Engineer: The target is a resolvase domain protein from Clostridia: MVQQKRAWLYCRIDAPEDKQGSLKGQEKELIDYAEQMGFEIIGISRDIGSGLNFKRNGIAEVSAAAAMGRMDALLITNISRIGRDTGKTIRFITMLYKMGIRIYSPAEGEIAALANEHNPFNKVQG

The starting antibody Fv, numbered sequentially along each chain, is: VH: QITLKESGPTLVKPTQTLTLTCTVSGFSVSHAFMHWIRQPPGKALEWLGVIYHNGNKDYNAAFMSRLTITKDNSKNQVVLTMNNMDPVDTATYYCARWDLLDFNFDYWGQGTLVTVSS VL: DIQMTQSPSSLSASVGDRVTITCKASQDIDDFLAWYQQKPGKAPKLLIYDGDTLHTGVPDRFSGSGYGTDFTFTISSLQPEDIATYFCQQSYTDTITFGQGTKLEIK

Predicted structure:
């Protein structure tokens, strides 16, 4: 029996210069990735706004769906889509991992859980 | 309207087991992180533990050997069980909801005072 | 565990005064700090989170500042209804810890 993984997609841009193009690009990349990797897409959430806090409707949808047990995985193009404040982003990622949710990026695969508090973001260190 | 209400015995003898129930309305405990916090008279609040939406738990290390948190999603209740009570455990006990986005306690019960004495 | 130390432990001030309370963390907690008001016989009520962000419905005479280990809570013009004990709380670690509280009274 093949275990099906339920995925939620999250997209964010900081400014709406061409919000349909930029958000559409992230969404298409994540849909293609989900199909390639065999994820079932359960939902998609989108934000236009600052990553410096979590006062965004799209990330609130992700959090609510996660608490409802609707997803096994969150797909993002890179970790900065969740947030740009390192501490708040680590806390949010840690919360998802405690819920049993894994985070994936097409370029990087599974984003490392914060089991190692000394390396909070494998890809942020660029 | 969101409400949380703690109920259970107000007097417990040393060595006995305390069981408190938090009854919740206005949201589902199956979709929330529910915490227990206590406040000894005239002292600081002490965090006891959390039960996650999926039933997983984390406990304060100082209490973990005698603390159990469970929930009943169908009754929308969260239950605290603490074994081997001692007079130093006399406190007001609160249940509270965790704000998943802002990392604080956005709703608290009114609290119930539990006195531990012979 | 992260210890949270508040000062002063008690404070008397007049209506209209500016009141300042401090909270010091035993290690860096970034801005994972909340402030609560607790009136006698009542549960705590959230005022400020993220060190400086006002919770919805909280009057703007309340404010917070700080980052790292040193945090400040201010009431810009004290009102009679502000009689309470005020607590800070860190959420940087999984084990949540609270300050000892500052009891505020009106002269």
């Amino acid at each position: 029996m093949v275990q099906q993984k339920r995925a939620w997609l999250y997209c964010r841009i900081d400014a709406p210069e061409d919000k349909q193009g930029s958000l559409k690009g992230q969404e298409k990349e994540l849909i293609d990735y989900a199909e390639q990797m065999g994820f079932e897409i359960i939902g998609i959430s989108r934000d236009i706004g600052s990553g410096l806090n979590f006062k965004r409707n799209g990330i609130a949808e992700v959090s609510a769906a996660a608490a409802m047990g609707r997803m096994d995985a969150l797909l993002i193009t890179n970790i900065s889509r969740i947030g740009r404040d390192t501490g708040k982003t680590i806390r949010f990622i840690t919360m998802l991992y405690k819920m049993g949710i894994r985070i994936y990026s097409p370029a990087e695969g599974e984003i490392a859980a914060l089991a190692n508090e000394h390396n909070p973001f494998n890809k942020v260190q660029g | 309207q969101i409400t949380l209400k703690e109920s259970g015995p107000t007097l417990v003898k040393p060595t006995q087991t305390l069981t408190l129930t938090c009854t919740v309305s206005g949201f589902s405990v199956s979709h929330a992180f529910m915490h227990w916090i206590r406040q000894p008279p005239g002292k600081a609040l002490e965090w006891l533990g959390v039960i996650y939406h999926n039933g997983n738990k984390d406990y304060n290390a100082a209490f973990m050997s005698r603390l159990t948190i469970t929930k009943d999603n169908s009754k929308n209740q969260v239950v605290l069980t603490m074994n081997n009570m001692d007079p130093v455990d006399t406190a007001t006990y609160y249940c509270a909801r965790w704000d998943l986005l802002d990392f604080n306690f956005d709703y608290w019960g009114q609290g119930t005072l539990v006195t531990v004495s012979s | 565990d992260i210890q949270m130390t508040q000062s002063p432990s008690s404070l008397s001030a007049s209506v209209g005064d500016r009141v300042t309370i401090t909270c010091k963390a035993s290690q860096d907690i970034d801005d994972f700090l909340a402030w609560y008001q607790q009136k006698p016989g009542k549960a705590p009520k959230l005022l400020i989170y993220d060190g400086d962000t006002l919770h919805t419905g909280v009057p703007d005479r309340f404010s917070g500042s700080g980052y790292g280990t040193d945090f400040t809570f201010t009431i810009s013009s004290l009102q009679p209804e502000d009689i309470a004990t005020y607590f800070c709380q860190q959420s940087y670690t999984d084990t949540i810890t609270f300050g000892q509280g500052t009891k505020l009274e009106i002269k």

Analyst: Every structure here is predicted, and every binding outcome is computed from those structures rather than measured.

Engineer: If I introduce heavy-chain F33->W and L100->D, does predicted binding go down? The starting design has no reliable pose, so their contacts are unknown.

Analyst: Yes, it is predicted to drop. This variant cannot be placed reliably either, so neither the larger ring nor the new charge can be singled out.

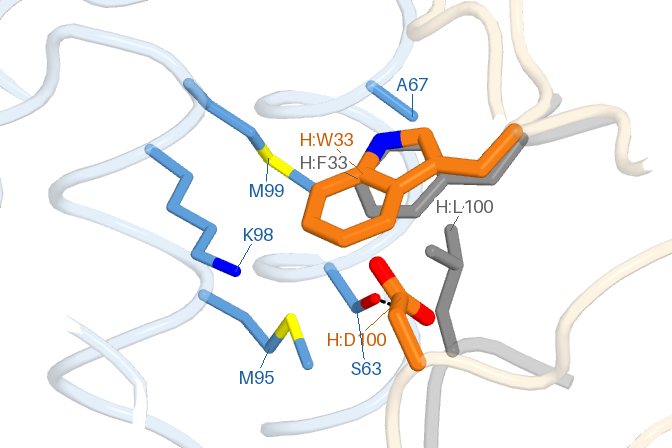
Heavy-chain F33->W and L100->D are shown with target S63, A67, M95, K98 and M99, with old side chains gray, new ones orange and target residues blue. These views use one predicted model apiece and draw its polar contacts as dashes; a bond that most other predictions lack is treated as absent in the text.

Engineer: Are heavy-chain H31->V and light-chain F32->W tolerated without loss of affinity?

Analyst: No, predicted affinity is lost. There is still no dependable pose to explain why, and the starting design remains the running best.

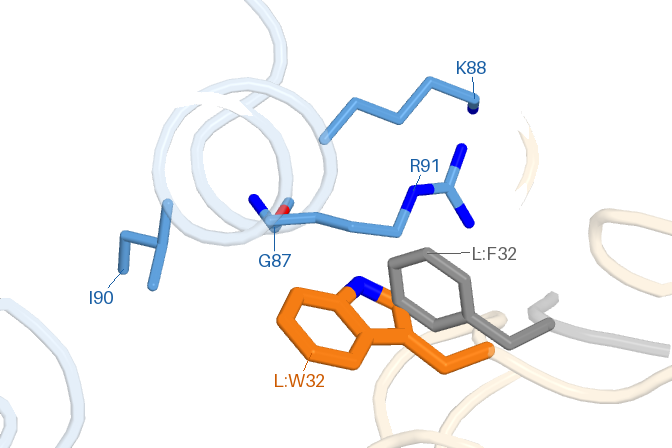
Light-chain F32->W is shown with target G87, K88, I90 and R91.

Engineer: Does heavy-chain H31->E alone weaken or strengthen the grip on the target?

Analyst: It weakens the predicted grip. A negative charge may be unwelcome there, though there are no trustworthy contacts to support that.

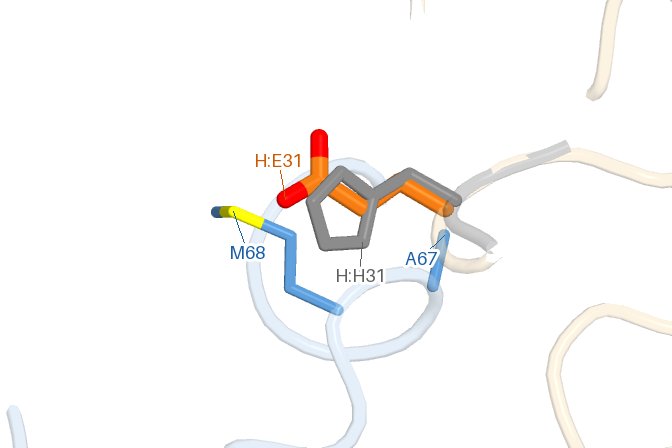
Heavy-chain H31->E is shown with target A67 and M68.

Engineer: Does combining heavy-chain H53->W and L101->K with light-chain F32->K improve binding, or is it a liability?

Analyst: It's a predicted liability. Bulk and positive charge arrive together, and with the pose unresolved, the cause stays open.

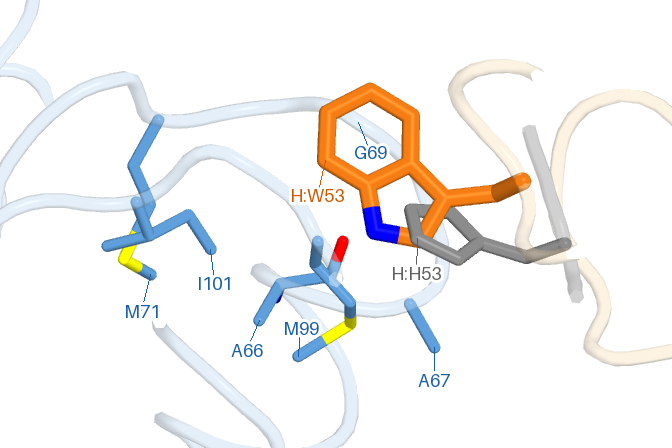
Heavy-chain H53->W is shown with target A66, A67, G69 and M99.

Engineer: How would heavy-chain L101->Y, in CDR-H3, change the interaction?

Analyst: It is expected to weaken it. A larger, more polar ring may fit less well than leucine, but the placement is too uncertain to tell.

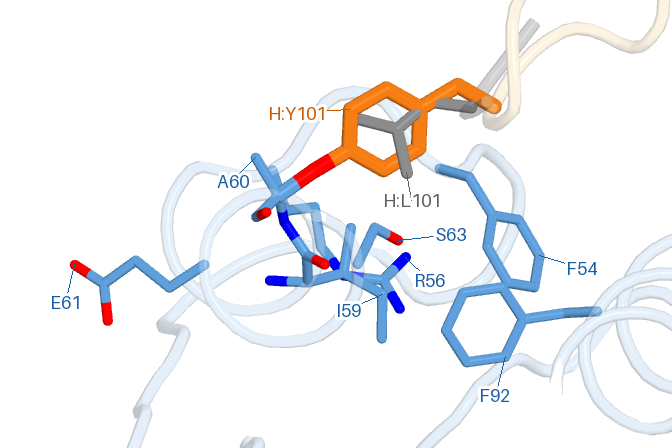
Heavy-chain L101->Y is shown with target F54, A60, S63 and F92.

Engineer: Light-chain D30->S in CDR-L1 with S91->T in CDR-L3: keep or toss?

Analyst: Keep; predicted binding improves, and this becomes the running best. A credible pose appears, with light-chain T91 grazing target R91 and light-chain S30 making no consistent contact. Removing a charge or adding a methyl group may help the loops settle, but such sparse contacts don't explain the gain.

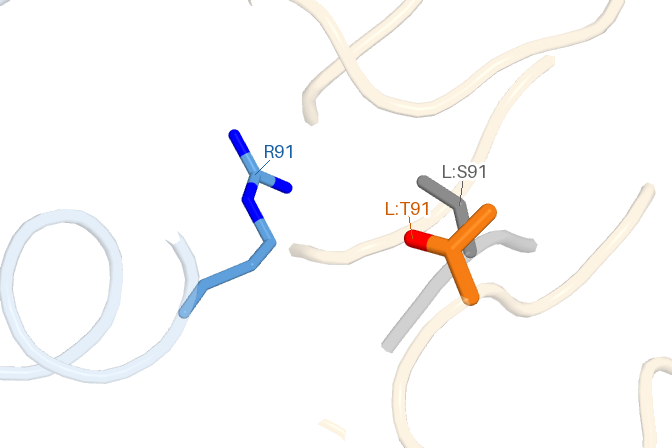
Light-chain S91->T is shown with target R91.

Engineer: Light-chain Y92 rests against target P120. If I introduce Y92->S, does binding go down?

Analyst: No, predicted binding holds about steady, so the running best stays. The serine has no lasting contact, while light-chain Y49 gains a hydrogen bond to target K55. The ring's contact seems either dispensable or offset by that bond.

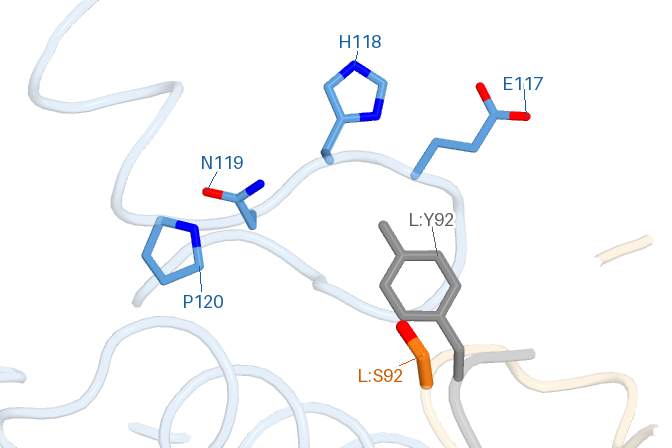
Light-chain Y92->S is shown with target E117, H118, N119 and P120.

Engineer: Light-chain F32, in CDR-L1, lies against target G87, K88 and R91. Is F32->K tolerated without loss of affinity?

Analyst: No, predicted affinity falls sharply, and the binder no longer has a clear placement. The lysine probably brings positive charge beside target K88 and R91, where phenylalanine offers a nonpolar surface.

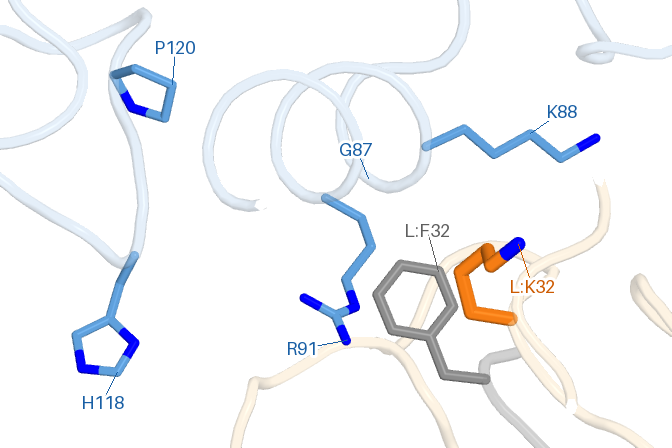
Light-chain F32->K is shown with target G87, K88 and R91.

Engineer: Heavy-chain F103, in CDR-H3, sits against target R91 and M95. Does F103->W, together with light-chain F32->H beside target G87, K88 and R91, weaken or strengthen the grip?

Analyst: It weakens the modelled grip, and the pose becomes uncertain. Tryptophan may crowd its site, or histidine may be too polar; this design cannot separate them.

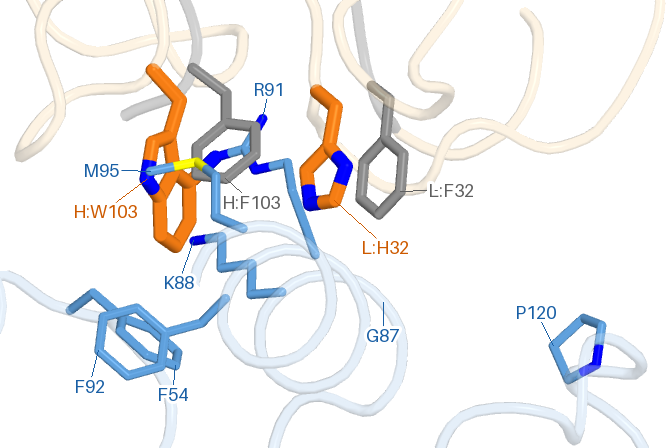
Heavy-chain F103->W and light-chain F32->H are shown with target G87, K88, R91, F92 and M95.

Engineer: Heavy-chain H31, in CDR-H1, touches target A67 and M68. Does H31->L, with light-chain F32->I at the basic patch, improve binding, or is it a liability?

Analyst: Neither; it's predicted to be about neutral and isn't carried forward. Heavy-chain L31 keeps the same partners, while light-chain I32 retains only target K88. Light-chain D50 switches its salt bridge from target R91 to K55, light-chain S30 hydrogen-bonds to target D85, and heavy-chain F103 moves from target M95 to F92. These trades plausibly cancel.

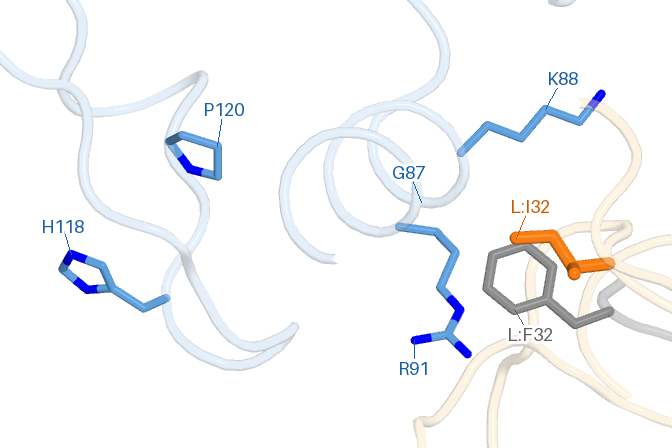
Light-chain F32->I is shown with target G87, K88 and R91.

Engineer: How would light-chain F32->L alone change the interaction, given that ring's contacts with target G87, K88 and R91?

Analyst: It is predicted to strengthen it, giving a new running best. Leucine stays against target K88 and R91, and the pose shifts. Target R91 trades its salt bridge with light-chain D50 for one with light-chain D94 and gains a hydrogen bond to the backbone of light-chain T91. Heavy-chain F103 also reaches target F92. Leucine's shape may allow better seating while keeping the position nonpolar.

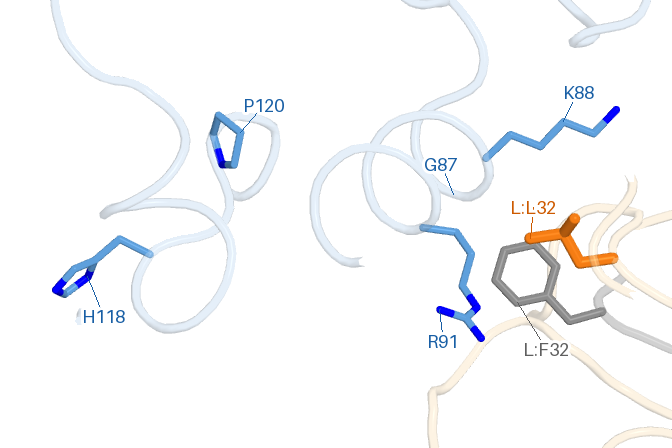
Light-chain F32->L is shown with target G87, K88 and R91.

Engineer: Heavy-chain H53, in CDR-H2, leans on target A67 and M99. H53->N: keep or toss?

Analyst: Keep; predicted binding improves greatly, making this the running best. Asparagine preserves that packing and hydrogen-bonds to the backbone of target A66 and A67. Nearby, heavy-chain N54 and N56 gain hydrogen bonds to the backbone of target K98, and N54 also meets target M99. The compact amide probably lets the loop settle against exposed backbone at the helix ends.

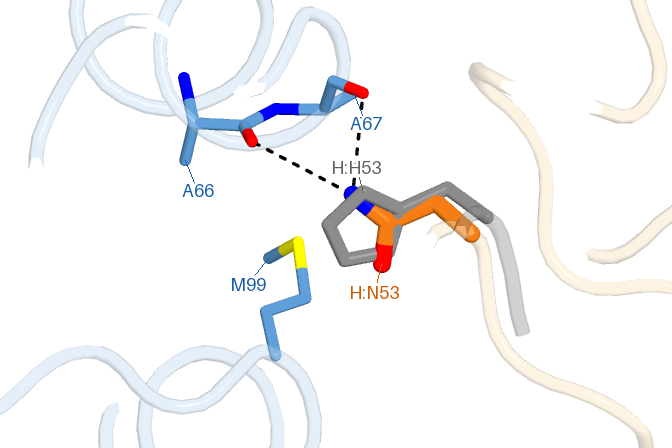
Heavy-chain H53->N is shown with target A66, A67 and M99.

Engineer: Heavy-chain Y52 lies along target K98, light-chain T53 brushes target K55, and light-chain D94 forms salt bridges with target R91 and K98. If I introduce Y52->K, T53->S and D94->I, does binding go down?

Analyst: Yes, predicted binding drops steeply. Heavy-chain K52 puts a like charge near target K98, light-chain I94 touches that lysine but cannot form salt bridges, and light-chain S53 has no stable contact. Heavy-chain N53 and N54 lose hydrogen bonds to the target backbone. Poorer charge pairing around target K98 likely outweighs gains elsewhere, though no substitution is isolated.

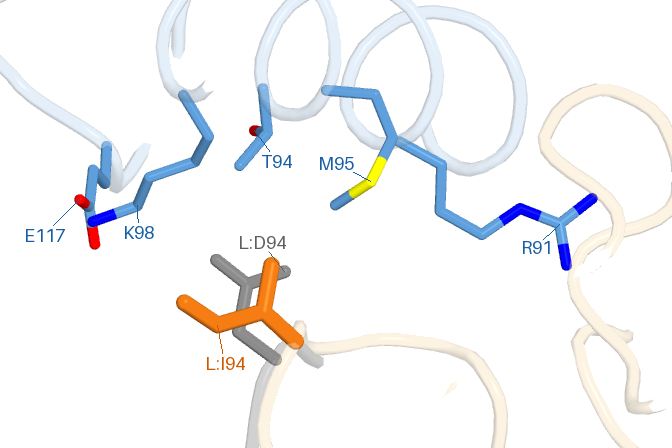
Light-chain D94->I is shown with target R91, T94, M95 and K98.

Engineer: Heavy-chain H31 still contacts target A67 and M68, and light-chain Y92 now just skims target G87 and R91. Are H31->W and Y92->R tolerated without loss of affinity?

Analyst: Yes, with predicted affinity essentially unchanged, so the running best stands. Tryptophan keeps the histidine's partners, arginine settles against target G87, and light-chain S30 loses a hydrogen bond to target D85. Both positions appear to have room for large side chains without much benefit.

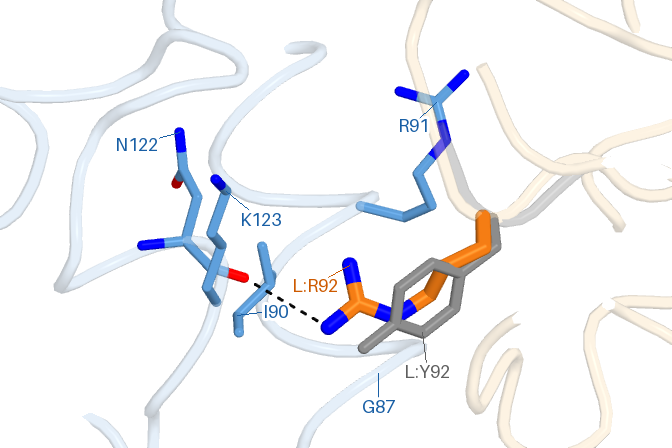
Light-chain Y92->R is shown with target G87, I90 and R91.

Engineer: Heavy-chain N104 has no regular target contact, and light-chain T91 hydrogen-bonds to target R91 through its backbone. Do N104->A and T91->G, plus heavy-chain H31->S beside target A67 and M68, weaken or strengthen the grip?

Analyst: They strengthen the predicted grip, and all enter the running best. Heavy-chain S31 touches only target M68, heavy-chain A104 stays uninvolved, and light-chain G91 keeps the backbone bond. Heavy-chain L101 replaces F103 against target F92. Light-chain D31 escapes the like charge of target D85 and meets target K88, while light-chain T53 hydrogen-bonds to target K55. Smaller side chains may let the loops adjust, but the credit belongs to the set.

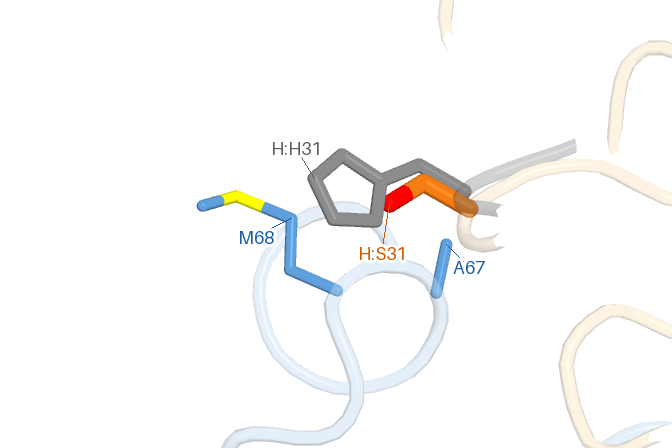
Heavy-chain H31->S is shown with target A67 and M68.

Engineer: Heavy-chain L100 presses on target M95, and light-chain G91 has that backbone bond to target R91. Does L100->N with G91->I improve binding, or is it a liability?

Analyst: It's a predicted liability. Both new residues keep those contacts, but heavy-chain L101 loses target F54 and F92, and light-chain T93 loses its backbone bond to target R91. Heavy-chain F103 regains target F92. Added polarity in CDR-H3 or added bulk in CDR-L3 may displace neighbouring residues.

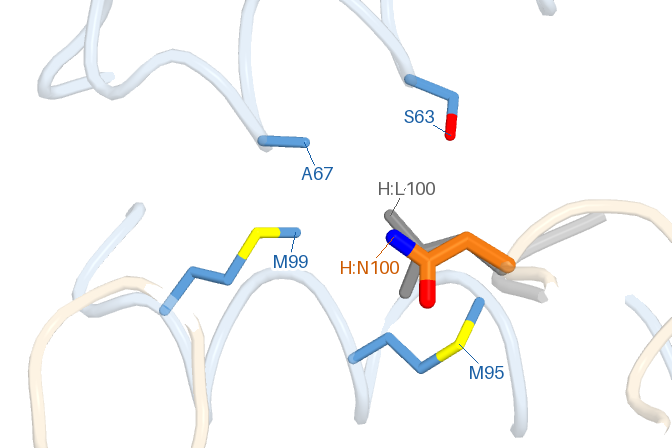
Heavy-chain L100->N is shown with target S63, A67, M95 and M99.

Engineer: Which design is best overall?

Analyst: The one carrying heavy-chain H31->S, H53->N and N104->A with light-chain D30->S, F32->L and S91->G. It is predicted to bind far better than the start, with a confidently modelled interface: VH: QITLKESGPTLVKPTQTLTLTCTVSGFSVSSAFMHWIRQPPGKALEWLGVIYNNGNKDYNAAFMSRLTITKDNSKNQVVLTMNNMDPVDTATYYCARWDLLDFAFDYWGQGTLVTVSS VL: DIQMTQSPSSLSASVGDRVTITCKASQDISDLLAWYQQKPGKAPKLLIYDGDTLHTGVPDRFSGSGYGTDFTFTISSLQPEDIATYFCQQGYTDTITFGQGTKLEIK

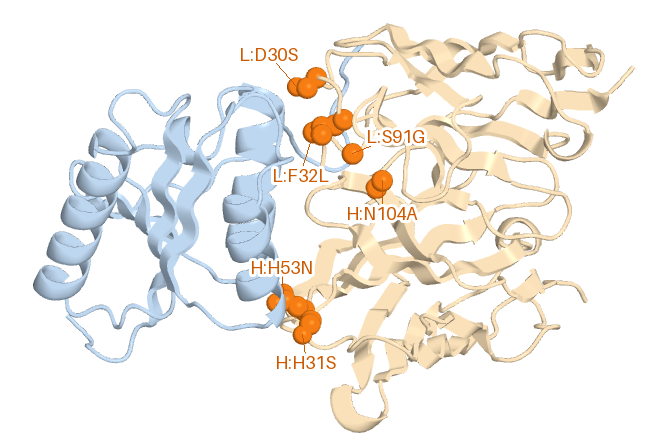
The whole final complex is shown with the target pale blue, the binder pale orange and side chains that differ from the start as orange spheres.

Engineer: What does this target want from a binder?

Analyst: The predictions favor a nonpolar centre flanked by hydrogen bonds and acidic residues. Heavy-chain F33, W98, L100 and F103 gather around target M95, while heavy-chain L101 covers target F54, A60, S63 and F92. Asparagine at heavy-chain 53 gives the largest single predicted gain, joining heavy-chain N54 and N56 in bonding to the target backbone.

The target's basic residues call for acidic partners: light-chain D31 and D50 for target K88, light-chain D94 for target R91 and K98, and heavy-chain D58 for target K98. Leucine is favored at light-chain 32. Small residues suit light-chain 30 and 91, though that evidence comes from combined substitutions. Heavy-chain 31 and light-chain 92 accept a range of sizes.

The predictions argue against lysine at light-chain 32 and against adding positive charge near target K98 while removing an acidic partner. Glutamate at heavy-chain 31 and tyrosine at heavy-chain 101 fare worse in the starting design, and both designs with a polar residue at heavy-chain 100 lose ground, although each carries another substitution.